# Mutating a helical minibinder against UvrY

The target was the response regulator UvrY.

Target sequence: MTKRLKVLIVDDHTLFRKGLKEILLDTPYIKECKEAKSGYEAIDILSKESFDIVFLDIAMSDINGIETLKKIKILYPETKILMLSMYPEEQYAIRSLKCGASGYLTKSADPEELLKAVDKIIKGGKYLPHTFSEKLLHYIDKSEDIPPHEKLSEREFQVFLMIAKGKSLIEISKELSISIKTVSTYRARILEKLGLENNAEIINYAIKHGLIV

Starting binder: MEKTEKEKKKERRRRWRAIWFAARKAQEAEKKNGKNLEKIFEQFLSFLKKNPGKSTIKILLFFLKKL

A model of the two together, with the target as the first chain:
């Protein structure tokens, strides 16, 4: 690859962001690497200059990376975005692609896999890890069988994962800065959409689909 | 004394894996202890640049002791 790329890293985890920048600048085809500590900062930078690829984290404190992805794709539809996340592919990869991401990679992935992803995305493709690509093809082969949890809204899916991890509705209310009544409404919608009856079934569903350990 | 492309690739991989691992461990330590480890991490990155390949594991272990 002879093209000199300009890249943006969006991650509020300072040490990981600095480490990723070092890796990218060690790569001869990266011309320039800029940083944003938040989704809002990323959008401000993108209003002033363009990038060949954006690395976007999901777990950010101002707005999460999925909402940031949506905003960027509305404002700058040609911007190529690789989600780079602590979360396993089963949780967010399909949502990310549906929202316009060009790829998804966990932060636990081999760093050389990152460079494979960049190469594929710059060439106009989409990137998913091989093991998850096989799972996605399995779902496509059963074209009627979109997993029920993929029908949840972003907020519903956030609440679903928190319940599955054992958080109380009060804890969820505090973490999301919404009323406990609103959390209870989301829980009811989750149960309805998944065809489930209680939190124990939410936990079992999440385990069965590899959404938690 | 020019290294082969295969040897350069192996060294780059070791350096990258050390950086990933160190960054994750430093963030865990910052959460647990409330320390700002940014300066120590910058020193780690600088030392890896100056000492490619031969000392990556030793440099990583030294950094981890400072956490």
């Amino acid at each position: 690859m002879t093209k000199r790329l300009k890249v943006l890293i969006v991650d509020d985890h300072t040490l990981f962001r600095k480490g990723l920048k070092e890796i990218l600048l060690d790569t001869p085809y990266i011309k320039e690497c800029k940083e944003a500590k938040s989704g809002y900062e990323a959008i401000d930078i993108l209003s002033k200059e363009s990038f060949d690829i954006v690395f976007l984290d999901i777990a950010m404190s101002d707005i999460n990376g999925i909402e940031t992805l949506k905003k960027i794709k509305i404002l700058y539809p040609e911007t190529k975005i690789l989600m780079l996340s602590m979360y396993p592919e089963e949780q967010y990869a399909i949502r990310s692609l549906k929202c316009g991401a060009s790829g998804y990679l966990t932060k636990s992935a081999d760093p050389e896999e990152l460079l494979k992803a960049v190469d594929k995305i710059i060439k106009g493709g989409k990137y998913l890890p091989h093991t998850f690509s096989e799972k996605l093809l399995h779902y496509i082969d059963k074209s009627e069988d979109i997993p029920p949890h993929e029908k949840l809204s972003e907020r519903e899916f956030q609440v679903f994962l928190m319940i599955a991890k054992g958080k109380s509705l009060i804890e969820i209310s505090k973490e999301l800065s919404i009323s406990i009544k609103t959390v209870s409404t989301y829980r009811a919608r989750i149960l309805e959409k998944l065809g489930l009856e209680n939190n124990a079934e939410i936990i079992n569903y999440a385990i069965k689909h590899g959404l938690i350990v | 004394m020019e290294k082969t492309e295969k040897e350069k690739k192996k060294e780059r991989r070791r350096r990258w894996r050390a950086i990933w691992f160190a960054a994750r461990k430093a963030q865990e330590a910052e959460k647990k202890n409330g320390k700002n480890l940014e300066k120590i991490f910058e020193q780690f990155l600088s030392f890896l640049k100056k000492n490619p390949g031969k000392s990556t594991i030793k440099i990583l272990l030294f950094f981890l002791k400072k956490l």

All structures and binding effects described here came from computational prediction, not from measurement.

## The charged edge and the backbone near target Phe16

The first candidate combined Arg12Asn and Glu38Lys in the binder, and what they produced was much weaker predicted binding. Glu38, in the second helix, had rested against target Leu15 and Lys18 and formed a salt bridge with that lysine, while Arg12, in the first helix, had only grazed target Asp26. The mutant could not be placed reliably on UvrY. Putting a positive charge beside Lys18 was the likelier problem, although the mutations were not tried separately. The starting design remained the template, meaning the best design so far.

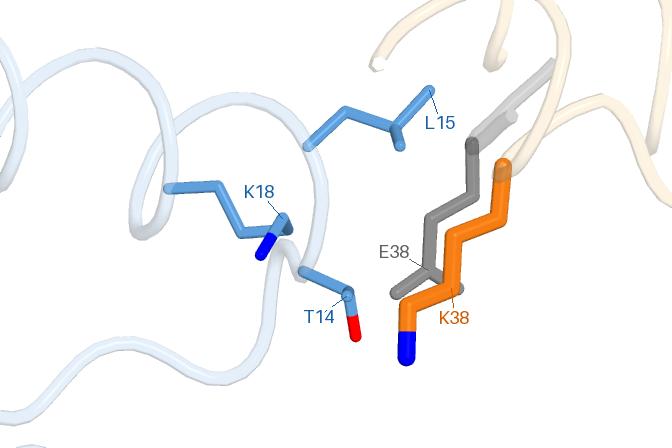
Glu38Lys near target Thr14, Leu15 and Lys18, with the old side chain in gray, the new one in orange and target residues in blue. Here and below, any dashes link polar atoms that lie close in one sampled model; the description keeps to bonds found in a majority of the models.

Following Gln27Asp and Lys49Arg, the target was predicted to be bound better than by the template. In the first helix, Gln27 had leaned on target His13, whereas Asp27 lay against Leu15 and hydrogen-bonded to the backbone of Phe16. A short carboxylate is well suited to accepting hydrogen bonds from exposed backbone amides near the start of a helix. In the second helix, Arg49 kept the salt bridge that lysine had made with target Glu22. The new hydrogen bond was a plausible source of the gain, but credit belonged to the pair, and both entered the template.

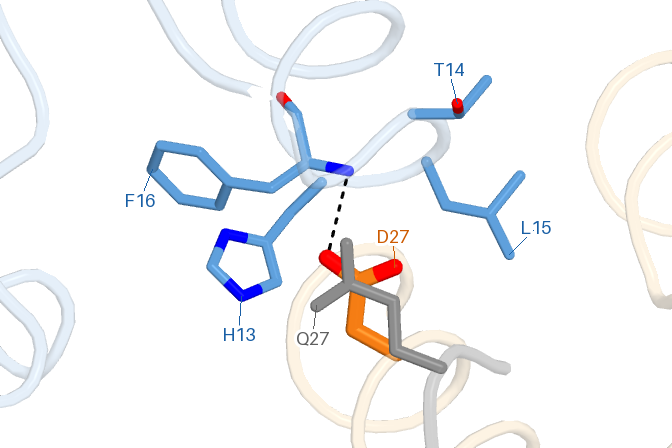
Gln27Asp beside target His13, Thr14, Leu15 and Phe16.

## The hydrophobic center

The candidate with Trp20Ile and Phe41Tyr was annotated as affinity-lowering in the prediction. Trp20, in the first helix, had nestled among target Phe16, Leu20, Ile23, Lys107, Pro111 and Leu114, with hydrogen bonds to the backbone of Lys107 and Ala109. Isoleucine, smaller and lacking a side-chain donor, reached only Phe16 and Lys107. In the second helix, Phe41 had covered target Leu15, Lys18 and Gly19, while tyrosine met Thr14 and Leu15. The whole binder shifted, perhaps because it had lost an anchor, and the template stayed as it was.

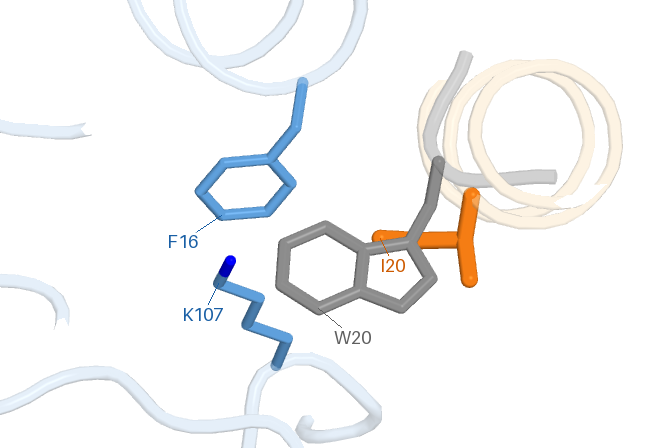
Trp20Ile with target Phe16 and Lys107, the old binder laid onto the new pose.

For Trp20Ser with Arg49Asn, the computed affinity showed a steep decline from the template. No trustworthy complex emerged, so there were no new contacts to inspect. Serine was presumably far too small to fill the tryptophan's site, and neutral asparagine could not replace the salt bridge to target Glu22. Neither mutation was kept.

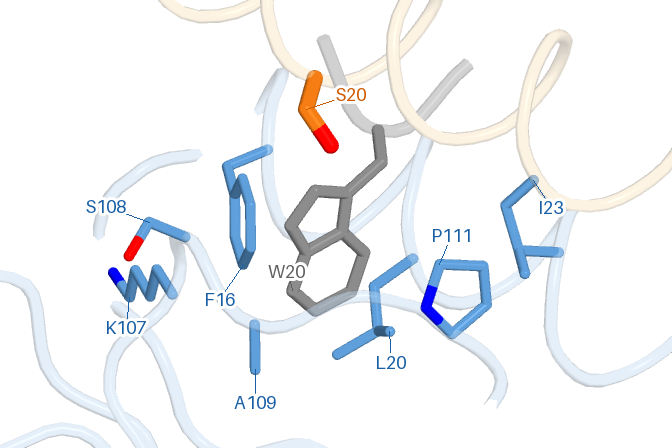
Trp20Ser with target residues including Phe16, Leu20, Ile23, Lys107 and Pro111.

With Ile19Val and Asp27Glu, the model reported impaired binding. Valine touched the same target residues as isoleucine (Gly19, Glu22 and Ile23), though with one carbon fewer. Glu27 gave up Leu15 and the Phe16 backbone to contact and hydrogen-bond with target His13. Since the charge was unchanged, side-chain length may have mattered at position 27, although thinner packing by valine could also have contributed. Both were discarded.

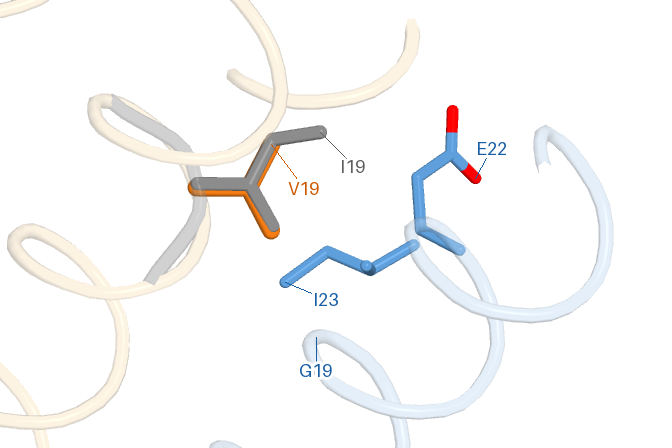
Ile19Val against target Gly19, Glu22 and Ile23.

Ala23Ile together with Phe41Trp was predicted to be unfavorable for binding. Ala23, in the first helix, had sat against target Phe16, and isoleucine added a contact with Leu15. Trp41 touched Leu15 and hydrogen-bonded to its backbone, but no longer covered Lys18 and Gly19. Elsewhere, binder Trp16 lost its hold on target Asp26, and binder Arg17 lost a salt bridge to Glu112. The extra bulk may have disturbed a close fit, and the template was retained.

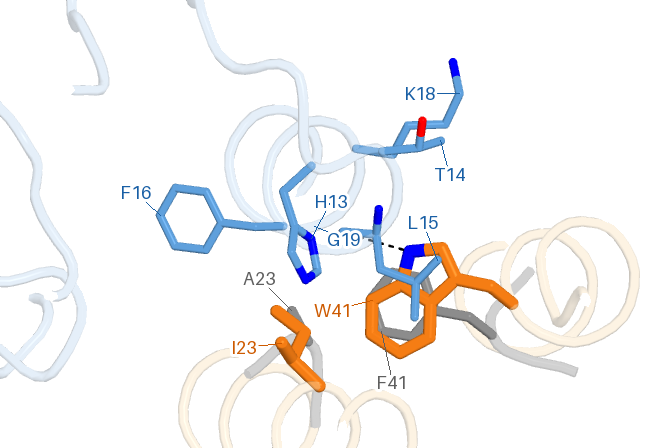
Phe41Trp and Ala23Ile around target Leu15, Phe16, Lys18 and Gly19.

## Around target Glu112 and Leu15

What Trp16Arg produced was tighter predicted binding. In the first helix, the tryptophan had contacted target Ile23, Asp26, Pro111 and Leu115 and hydrogen-bonded to Asp26. Arginine let go of Asp26, kept the three hydrophobic partners and formed a salt bridge with Glu112, while binder Arg13 and Arg17 lost their own bridges to that residue. Its long aliphatic stem and charged tip seemed to suit a greasy patch with an acidic rim. This single mutation was carried into the template.

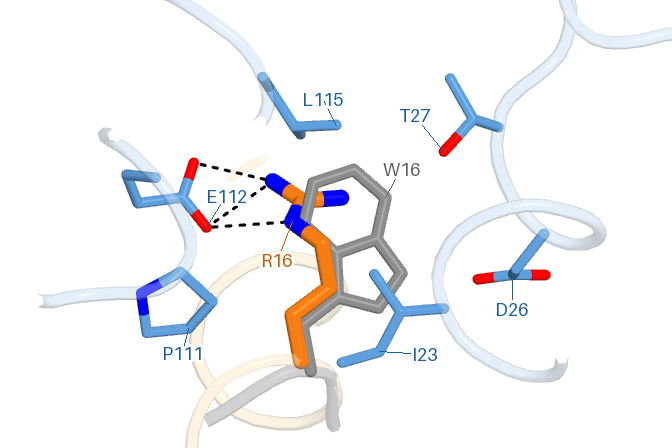
Trp16Arg among target Ile23, Asp26, Pro111, Glu112 and Leu115.

After Arg16Phe and Asp27Val, the target was expected to be bound far worse than by the template. Phe16 of the binder kept the packing against target Ile23, Pro111 and Leu115 but could not pair with Glu112, which binder Arg13 took up again. Val27 still touched target Leu15 and Phe16, without aspartate's hydrogen bonds to the backbone of both. With so much packing preserved, the missing polar interactions were the likely cause. The pair was dropped.

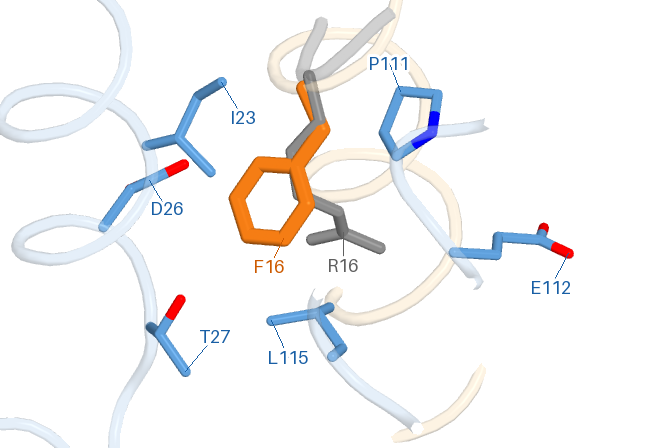
Arg16Phe near target Ile23, Pro111, Glu112 and Leu115.

The model marked Leu37Gly as strongly affinity-lowering. This binder loop position made only glancing contact with target Leu15, before and after, and binder Glu30 lost its contact with the same residue. Those changes hardly explained so large an effect. Glycine may have loosened the loop or removed support within the binder, and leucine stayed in the template.

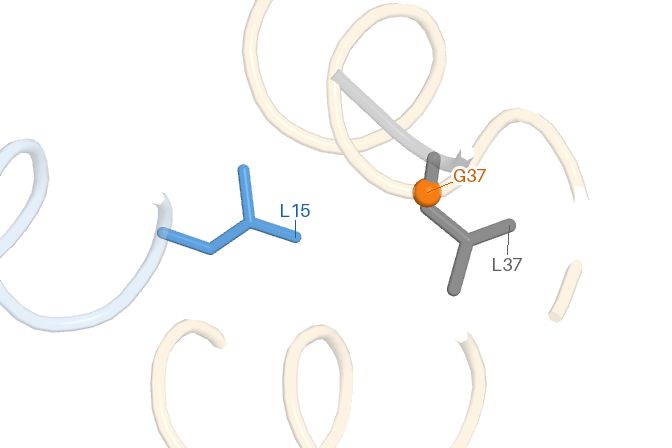
Leu37Gly near target Leu15.

For Arg16Trp with Asp27Gln, the affinity prediction was a large decline from the template. Both positions reverted to their starting residues. Trp16 regained its hydrogen bond to target Asp26 and touched Glu112 without a salt bridge, while Gln27 returned to His13 and left the backbone of Leu15 and Phe16. The reversions were not kept. Because Arg49 was still present, the result suggested that it could not sustain the earlier gains alone.

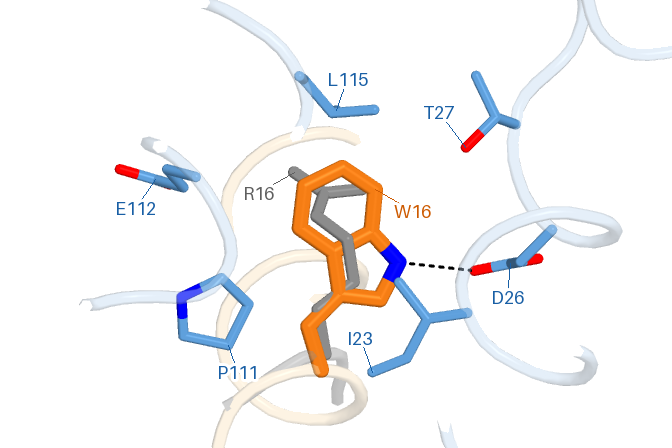
Arg16Trp with target Ile23, Asp26, Pro111, Glu112 and Leu115.

With Ala26Gly and Leu37Tyr, the model returned improved binding. Ala26, in the first helix, had rested on target Leu15, which glycine only brushed. Tyr37 had as little contact with Leu15 as leucine had, and binder Glu30 and Glu38 lost theirs. The contacts therefore did not account for the gain. A large side chain at 37 might have supported the binder's own structure, consistent with the glycine result there, but neither mutation was isolated. Both joined the template.

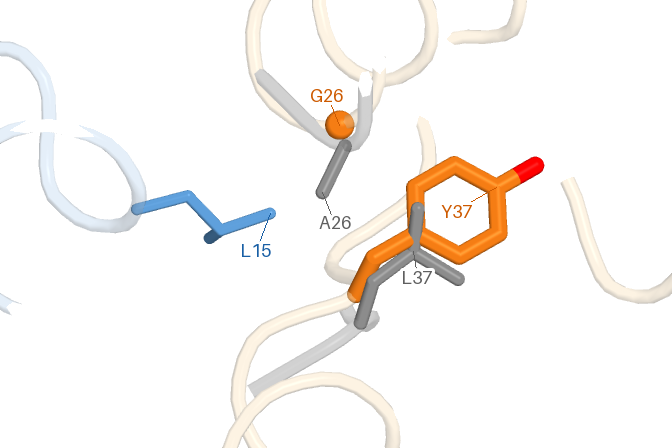
Ala26Gly and Leu37Tyr around target Leu15.

## Other positions along the binder's helices

Glu11Gln was computed to be neutral for binding. Neither side chain at this first-helix position held a lasting contact with UvrY, which probably made the charge dispensable. Binder Arg49 picked up some packing against target Glu22 without evident benefit, and the template was unchanged.

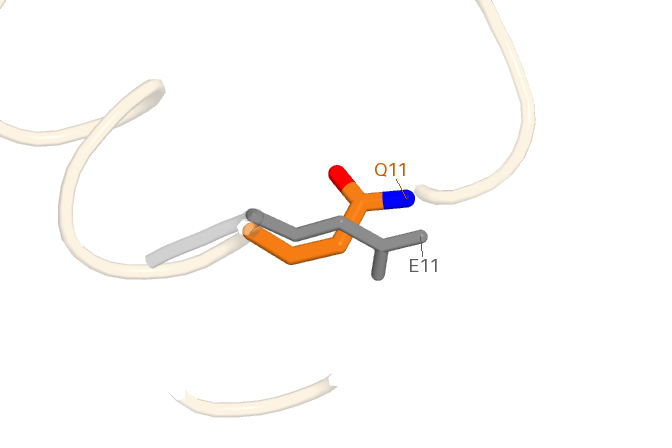
Glu11Gln, with no target residue close enough to draw.

Lys6Glu produced essentially unaltered predicted binding. The position lay early in the first helix and engaged the target with neither charge. Binder Arg16 lost its contact with target Pro111 at no apparent cost, and the mutation was not adopted.

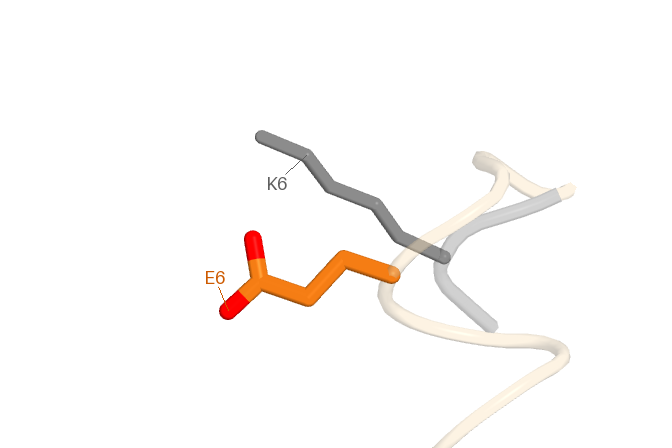
Lys6Glu, with no target residue near enough to show.

Following Arg14Met and Ser55Glu, the target was predicted to be bound about as well as by the template. These positions, in the binder's first and third helices, had no stable target partners before or after, which likely explained the indifference. Neither was carried forward.

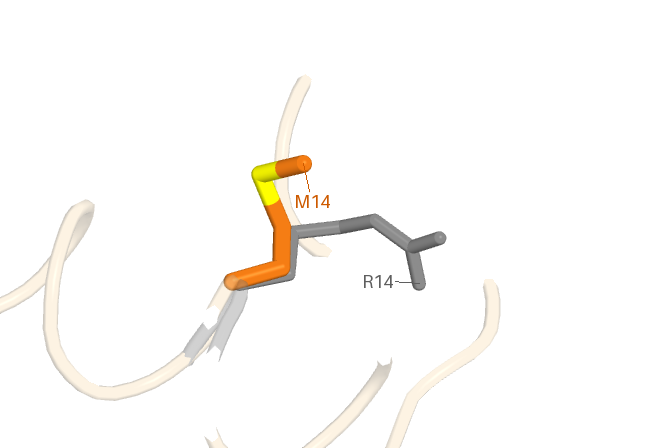
Arg14Met, with no target residue within drawing range.

The candidate pairing Lys6Glu with Leu48Val was annotated by the model as affinity-preserving. Position 48, in the second helix, made no persistent target contact as leucine or valine, and neither did position 6. Since Lys6Glu alone had changed little, the shorter side chain at 48 also appeared to be tolerated. The template again stood.

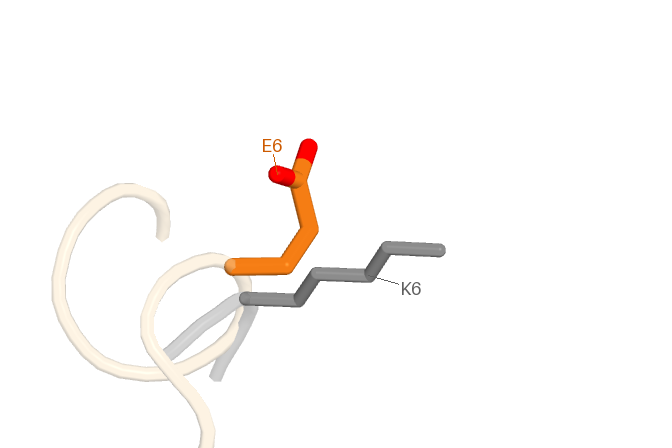
Lys6Glu as modelled alongside Leu48Val, with no target residue close enough to draw.

## The overall design and UvrY's preferences

The best design carried Trp16Arg, Ala26Gly, Gln27Asp, Leu37Tyr and Lys49Arg. It was predicted to bind far better than the starting binder, with a confidently modelled interface.

Final binder: MEKTEKEKKKERRRRRRAIWFAARKGDEAEKKNGKNYEKIFEQFLSFLRKNPGKSTIKILLFFLKKL

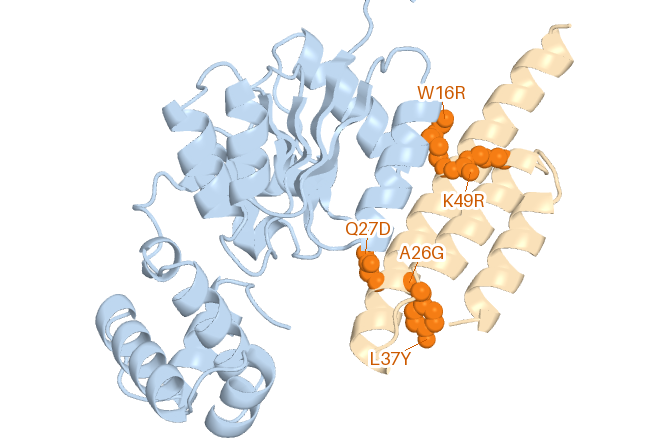
The final complex, with the target in pale blue, the binder in pale orange and side chains that differ from the start as orange spheres.

The predictions favored a hydrophobic center anchored by binder Trp20, which both filled the site between target Phe16 and Pro111 and hydrogen-bonded to the backbone of the neighboring loop. Around it they favored keeping binder Ile19, a small Ala23 and Phe41, although these were only varied in pairs of mutations.

At the edges, they favored arginine at binder position 16 to combine packing with a salt bridge to target Glu112, and a short aspartate at 27 for the backbone of target Leu15 and Phe16. Complementary charges completed the interface, with binder Glu38 and Glu42 facing target Lys18, and binder Arg15 and Arg49 facing the acidic Glu22, the former also reaching Asp26. In the binder's loop, Tyr37 was favored in combination with Gly26.

The clearest thing to avoid was glycine at binder position 37. Candidates also fared worse in the predictions when they shrank Trp20, enlarged positions 23 and 41 together, replaced Asp27 or put lysine opposite target Lys18. The changes tried at binder positions 6, 11, 14, 48 and 55 offered no appreciable predicted gain or loss.